The target is a DUF2358 domain-containing protein from Cyanobacteriota.

Target sequence: MDILEQIRLDYERFPYDQSYHLYAEDVYFKDPLNQFRGVDRYRRMISFISHWFKDVDLQLHGIDYSSPSQIDTRWTLSWIAPVPWQPRMRIPGRSELGLGDDGKVISHIDYWDCSRLSVLKQLFAWRA

Starting binder: MSYKEKLVALEKQIKEVEGIVKALGENSEESEPWRLFLKAFKEIREVLKVLVKAEEAEEARQQ

The predicted pose of the binder on its target:
Amino acid sequence: MDILEQIRLDYERFPYDQSYHLYAEDVYFKDPLNQFRGVDRYRRMISFISHWFKDVDLQLHGIDYSSPSQIDTRWTLSWIAPVPWQPRMRIPGRSELGLGDDGKVISHIDYWDCSRLSVLKQLFAWRA
Amino acid sequence: MSYKEKLVALEKQIKEVEGIVKALGENSEESEPWRLFLKAFKEIREVLKVLVKAEEAEEARQQ
């Protein structure tokens, strides 16, 4: 199965049934709030999202190679945050998936196409 | 919910998650995702405290 098609399916069913076999065991993950190594740690993060984030929707807008060794995605993630007042969060973003010599994902870096302030405003249910 | 009401509710949630972390083991691999959320909740709490203090200070000036 083509790697782009597998990632497309992963986005469609996020956070369930992710294709962890595409990832190197020591994959590097980074987003604006967190960074770590290890597919097992990545799997635990996804599992925690599936348990605590309600009504999760990861909408894929585009996926393509930006180089022979990098796949880029553009997306919008929305969910209900696990704080008592249950705000609806929405983050448009993109990911850079770096491929190693064996074709596995060796790095996964998320960027947000919105400011951290806009996220804070959403989190606190700002009325403006 | 007002900022004060959000703060009260969040303090209760932090207490509940702290109990879960303790039950799973504070240094265990099982508690790690919970400890990460607990850290995030505590950061959110600090922001709420600032918002509550600003709200209280503004109310006091109006008296």

All structures and binding effects described here are computed predictions, not laboratory measurements.

Problem 1. The starting binder is the first parent, the best design so far. Its Ile44, on helix 2, rests against target Trp85, Leu123 and Phe124. What does glutamate in place of Ile44 do to binding?

Solution. It greatly weakens predicted binding, and no reliable bound arrangement emerges. Burying a charge among these hydrophobic side chains is probably too costly.

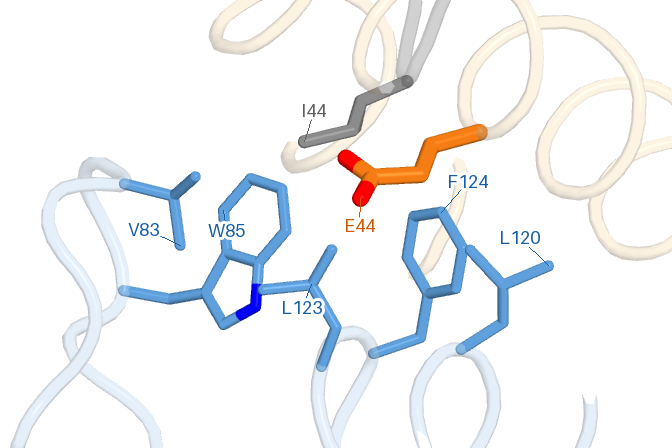
Glutamate (orange) in place of Ile44 (gray), with target residues including Trp85, Leu123 and Phe124 (blue). Each close-up shows one of several predicted models, with close polar atoms joined by dashes; the text counts only contacts that most of the models share.

Problem 2. One turn along, binder Leu48 touches target Trp85 and Phe124. With tryptophan in place of Leu48, in which direction does binding move, if any?

Solution. Sharply downward, by prediction. The variant cannot be placed on the target with confidence, perhaps because the indole ring overfills a space suited to leucine.

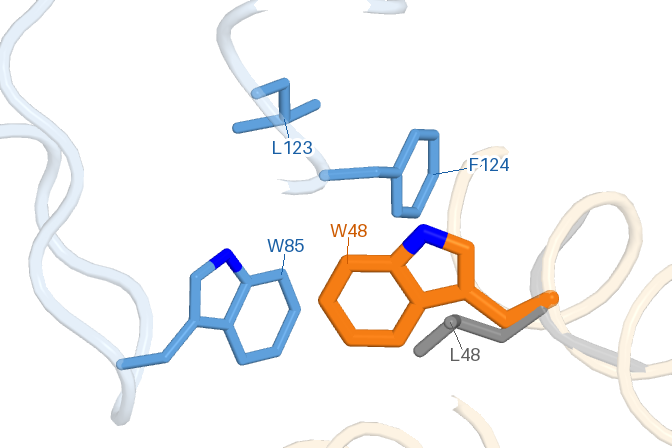
Tryptophan in place of Leu48, overlaid on the parent's pose, with target Trp85, Leu123 and Phe124.

Problem 3. On binder helix 1, Lys6 lies against target Trp85, while Leu10 grazes target Pro84 and Trp85. Would leucine in place of Lys6, with valine in place of Leu10, tighten or loosen the grip?

Solution. The pair is predicted to loosen it greatly, leaving the complex uncertain. Shorter side chains may cover target Trp85 poorly, though neither edit can be blamed separately.

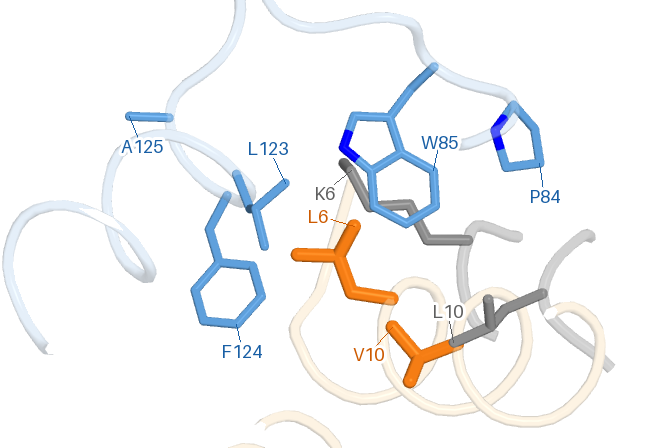
Leucine and valine in place of Lys6 and Leu10, with target Pro84, Trp85 and Phe124.

Problem 4. Binder Val47, on helix 2, meets target Phe124. With alanine in place of Val47, does the binder hold on any differently?

Solution. Not really; predicted binding is about the same, and the parent stays. Alanine still reaches target Phe124, so the extra bulk seems dispensable. Binder Leu10 gains contact with target Trp85, while binder Phe41 loses target Pro82.

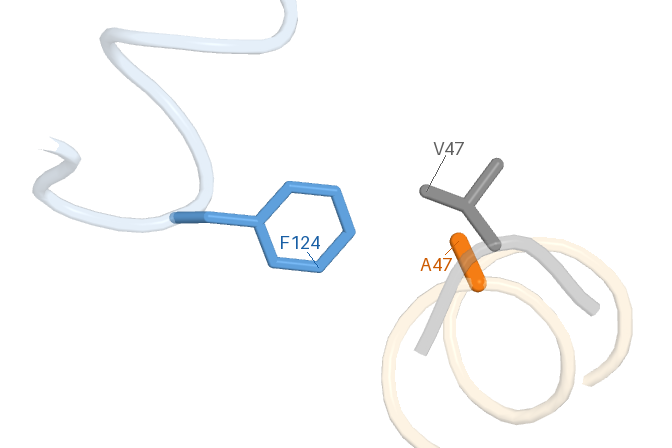
Alanine in place of Val47, with target Phe124.

Problem 5. Binder Phe37, on helix 2, sits among target Phe48, Phe53 and Pro82. How is binding affected by tyrosine in place of Phe37?

Solution. Positively, in the prediction, and this variant becomes the parent. The ring now lies against target Trp52 and Pro82, and the tyrosine hydrogen-bonds to that proline's backbone. The likely benefit is a polar anchor added without giving up aromatic packing.

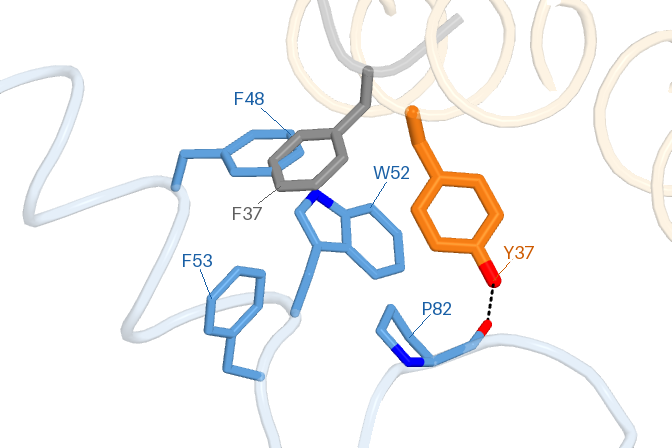
Tyrosine in place of Phe37, with target Phe48, Trp52, Phe53 and Pro82.

Problem 6. On binder helix 2, Trp34 touches target Trp52, and Phe41 touches target Pro82 and Val83. What does leucine in place of Trp34, with threonine in place of Phe41, do to binding?

Solution. It greatly strengthens predicted binding, and both edits carry forward. Leucine keeps the contact with target Trp52, threonine has no consistent partner, and binder Glu32 loses a salt bridge to target Arg44. These contacts do not explain the gain. Less bulk may let the helix seat better, but this trial cannot apportion the credit.

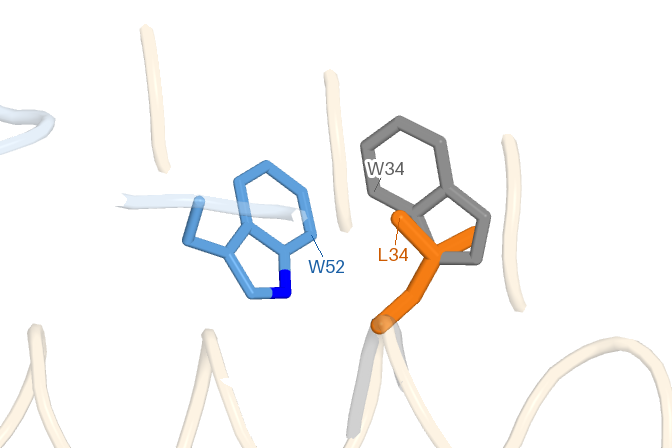
Leucine in place of Trp34, with target Trp52.

Problem 7. Binder Pro33, early in helix 2, only brushes target Trp52. With tryptophan in place of Pro33, which way does binding go, if it changes?

Solution. Upward: predicted binding improves, making this the new parent. The tryptophan spreads across target Asn34, Phe36, Arg44, Met45 and Phe48, probably burying surface that proline cannot reach. Binder Val17 and Ile20 also meet target Trp52, and binder Gln13 hydrogen-bonds to the backbone of target Pro82. In exchange, binder Leu36, Tyr37 and Leu51 lose target Phe48, Trp52 and Trp126, respectively.

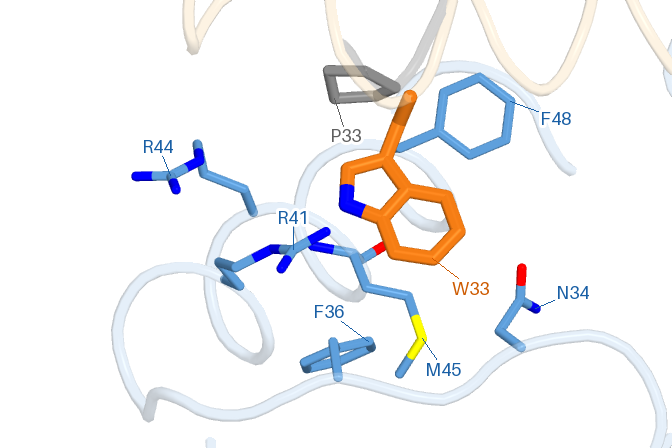
Tryptophan in place of Pro33, with the earlier binder overlaid on the new pose, beside target Asn34, Phe36, Arg44, Met45 and Phe48.

Problem 8. On binder helix 2, Glu32 forms salt bridges with target Arg41 and Arg44, and Leu48 meets target Trp85 and Phe124. Would aspartate in place of Glu32, with isoleucine in place of Leu48, tighten or loosen the grip?

Solution. The modelled grip loosens greatly. Aspartate makes no lasting contact, isoleucine keeps leucine's partners, and binder Ile20 leaves target Trp52. The shorter acid may fail to reach the arginines, although isoleucine's different branching could also matter.

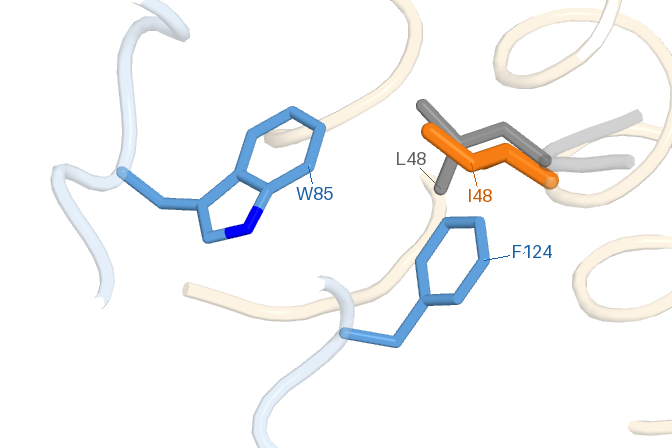
Isoleucine in place of Leu48, with target Trp85 and Phe124.

Problem 9. Binder Ile20, on helix 1, leans on target Trp52. With leucine in place of Ile20, is the hold any different?

Solution. It is expected to be much as before, so the parent stays. Leucine meets the same ring, suggesting that either hydrophobic shape serves here.

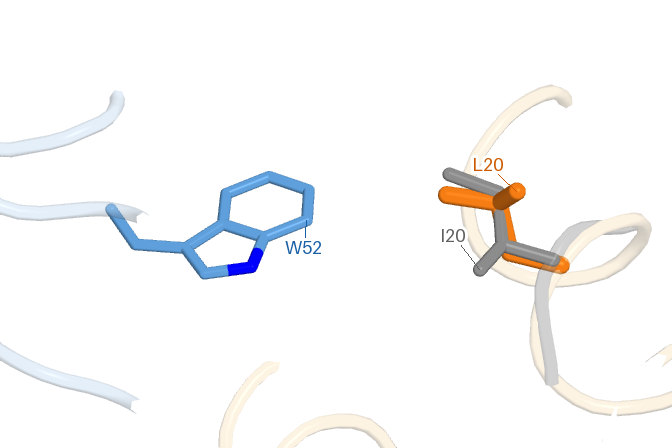
Leucine in place of Ile20, with target Trp52.

Problem 10. Binder Ala9, on helix 1, sits against target Pro84. How is binding affected by isoleucine in place of Ala9?

Solution. Very negatively, by prediction. Isoleucine still touches the proline, but binder Met1 loses target Trp85 and binder Leu34 loses target Phe48. A larger side chain at this close approach may wedge the surfaces apart.

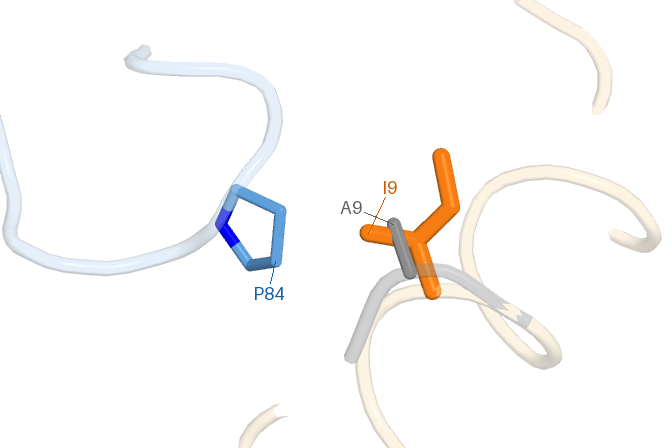
Isoleucine in place of Ala9, with target Pro84.

Problem 11. Binder Glu29, on helix 2, lies along target Arg44 and forms a salt bridge with it. What does leucine in place of Glu29 do to binding?

Solution. Nothing notable; predicted binding holds steady, and the parent is kept. Leucine still lies along target Arg44, although the salt bridges to it from binder positions 29 and 32 disappear. Those charge pairs may add little, or nonpolar contact may compensate.

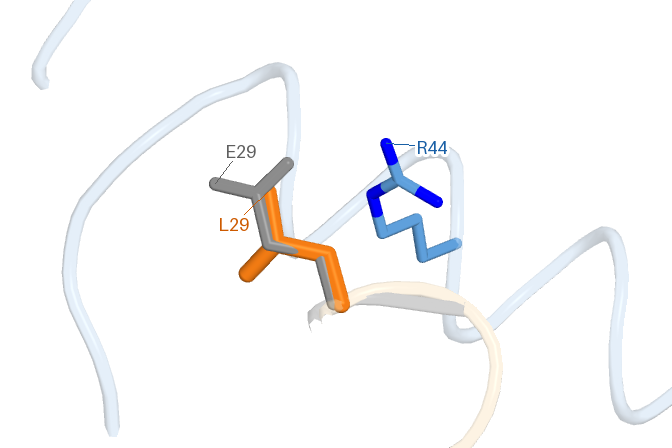
Leucine in place of Glu29, with target Arg44.

Problem 12. On binder helix 2, Leu34 meets target Phe48 and Trp52, and Ile44 meets target Trp85, Leu123 and Phe124. With histidine in place of Leu34 and tyrosine in place of Ile44, what is the direction of any change?

Solution. Steeply downward for predicted binding, with no dependable docking arrangement. Both edits put rings bearing polar groups against hydrophobic patches, and either could be responsible.

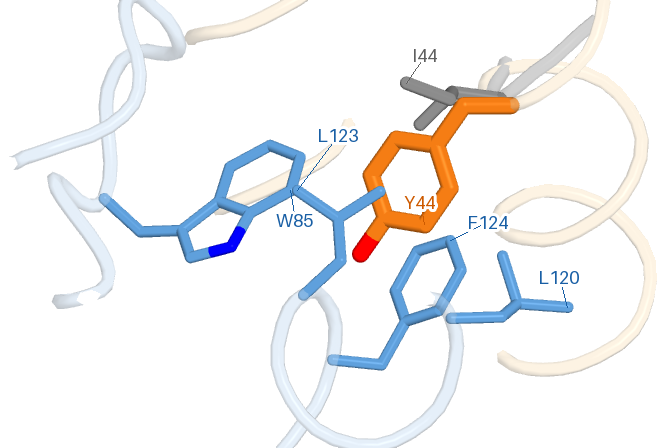
Tyrosine in place of Ile44, overlaid on the parent's pose, with target Trp85, Leu120, Leu123 and Phe124.

Problem 13. The parent's Leu34 rests on target Phe48 and Trp52. Would tryptophan in place of Leu34 tighten or loosen the grip?

Solution. It is predicted to loosen it greatly. Yet tryptophan keeps both partners and adds target His51, while binder Trp33 gains a hydrogen bond to the backbone of target Arg41. The contacts alone do not explain the loss; the large ring may fit only with strain. This reversal suggests that leucine contributes to the gain in trial 6.

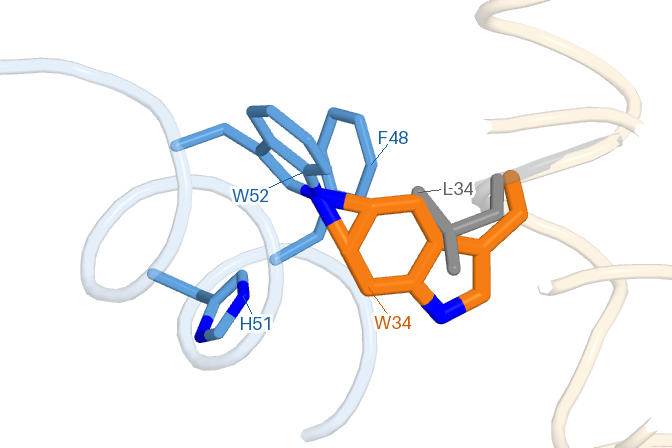
Tryptophan in place of Leu34, with target Phe48, His51 and Trp52.

Problem 14. On binder helix 2, Leu36 skims target Asn34, while Tyr37 touches target Phe48 and Pro82 and hydrogen-bonds to the latter's backbone. With isoleucine in place of Leu36 and glutamate in place of Tyr37, does the binder hold on differently?

Solution. Yes, its predicted hold is weaker. The binder shifts, bringing isoleucine to target Phe48 and glutamate to target Trp52, which binder Val17 and Ile20 no longer reach. New contacts, including binder Trp33 with target Ser47 and His51, apparently fail to compensate. Losing tyrosine's ring and hydrogen bond is a plausible cause, though the edits are not separated.

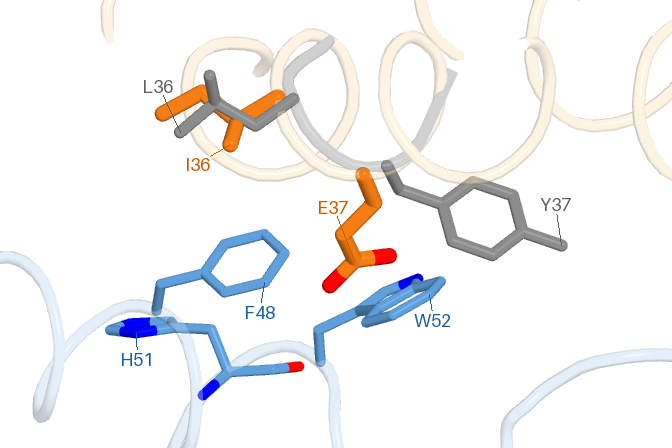
Isoleucine and glutamate in place of Leu36 and Tyr37, with the parent overlaid on the variant's pose, beside target Phe48, His51 and Trp52.

Problem 15. Binder Leu10, on helix 1, contacts target Trp85, and binder Leu51, on helix 2, just reaches target Phe124. How is binding affected by arginine in place of Leu10 plus isoleucine in place of Leu51?

Solution. Predicted binding suffers badly, and the binder's position becomes uncertain. A charge entering the nonpolar packing around target Trp85 seems a likelier cause than the mild edit at the interface's edge.

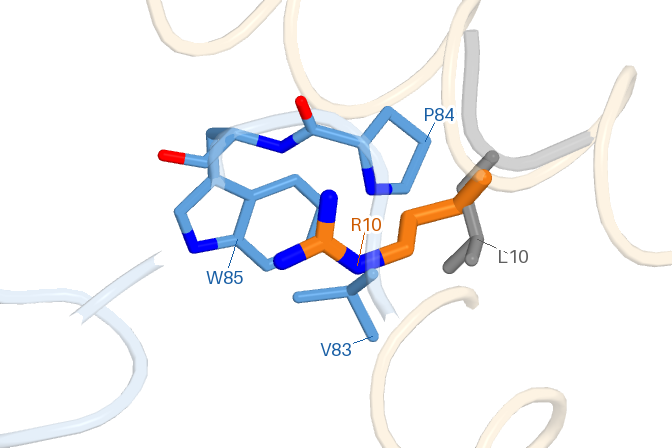
Arginine in place of Leu10, overlaid on the parent's pose, with target Val83, Pro84 and Trp85.

Problem 16. Binder Trp33 covers target Asn34, Phe36, Arg44, Met45 and Phe48. What does methionine in place of Trp33 do to binding?

Solution. It greatly weakens computed binding. Methionine touches target Ser47 and Phe48, and its backbone hydrogen-bonds to target Trp52. Among other changes, binder Val17 and Ile20 lose that tryptophan, and binder Glu29 no longer lies along target Arg44. A slim, flexible chain probably cannot replace the broad indole face.

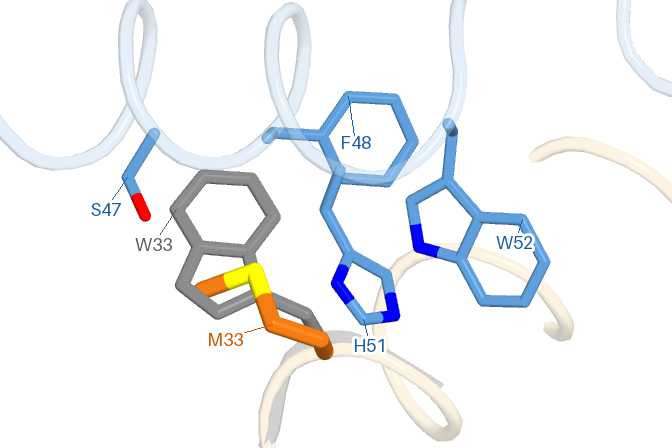
Methionine in place of Trp33, with the parent overlaid on the variant's pose, beside target Ser47, Phe48, His51 and Trp52.

Problem 17. Binder Leu34 contacts target Phe48 and Trp52. With tyrosine in place of Leu34, which way does binding move, if at all?

Solution. Downward: predicted binding deteriorates. Tyrosine retains both contacts and even hydrogen-bonds to target Trp52. As with tryptophan here, the cost of fitting an aromatic ring may outweigh the added interaction.

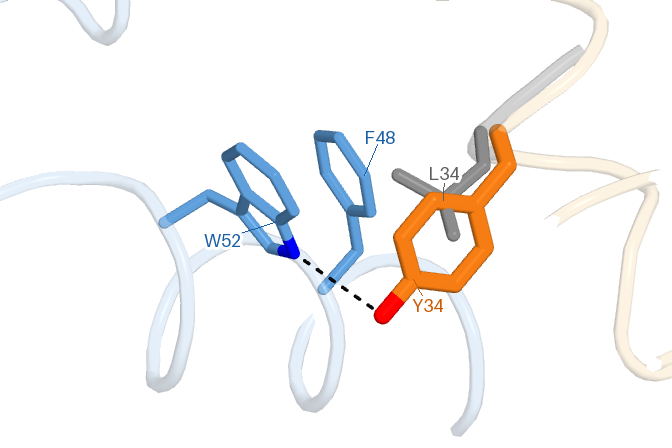
Tyrosine in place of Leu34, with target Phe48 and Trp52.

Problem 18. Binder Leu34 meets target Phe48 and Trp52, while binder Leu51 grazes target Phe124. With valine in place of Leu34 and isoleucine in place of Leu51, does the hold differ?

Solution. Not appreciably in the prediction, and the parent stays. Valine keeps both aromatic partners, and isoleucine brushes target Trp126. Binder Trp33 gains a hydrogen bond to the backbone of target Arg41, binder Tyr37 gains target Trp52, and binder Glu32 loses its bridge to target Arg44. A compact aliphatic side chain seems sufficient at binder position 34.

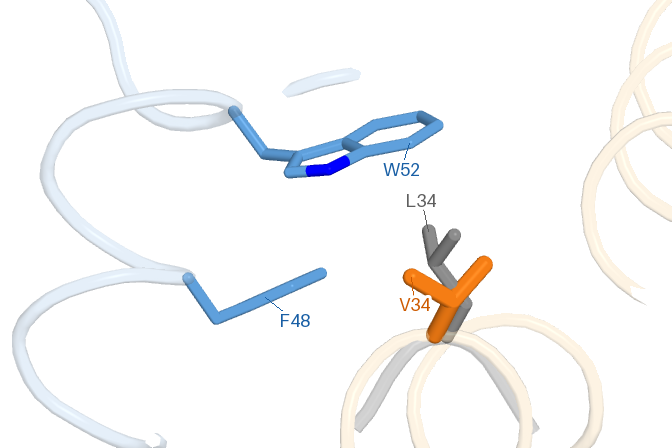
Valine in place of Leu34, with target Phe48 and Trp52.

The best design overall comes from trial 7 and is predicted to bind far better than the start. It carries tryptophan in place of Pro33, leucine in place of Trp34, tyrosine in place of Phe37 and threonine in place of Phe41.

Final binder: MSYKEKLVALEKQIKEVEGIVKALGENSEESEWLRLYLKATKEIREVLKVLVKAEEAEEARQQ

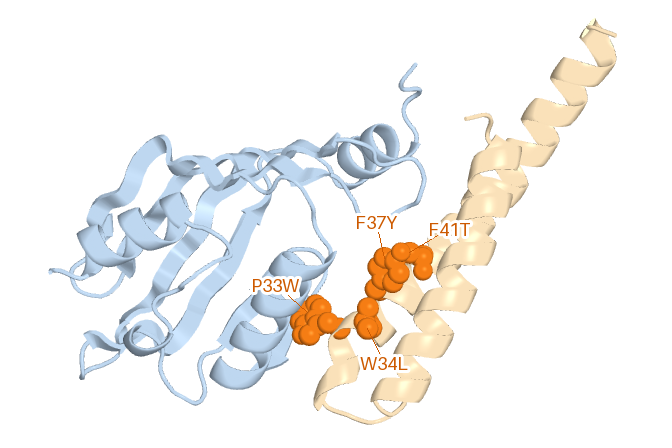
The final complex, with the target pale blue, the binder pale orange and side chains that differ from the start as orange spheres.

Against this target, the predictions favor a largely hydrophobic face with carefully sized side chains. On binder helix 2, they favor broad tryptophan at 33, compact leucine or perhaps valine at 34, and tyrosine at 37 to reach the backbone of target Pro82. Binder Ile44 and Leu48 suit the patch around target Trp85 and Phe124. Binder Thr41 and Glu32 are reasonable to keep, although neither is tested alone. On helix 1, the predictions favor small Ala9 against target Pro84, in a design where binder Lys6 and Leu10 cover target Trp85 and binder Gln13 supplies another hydrogen bond to the target's backbone. Binder positions 20, 29 and 47 tolerate the edits tried.

The predictions disfavor aromatic rings at binder position 34, extra bulk at 9 or 48, and charge at 44 and probably at 10 and 37. Additional contacts do not by themselves mean stronger predicted binding.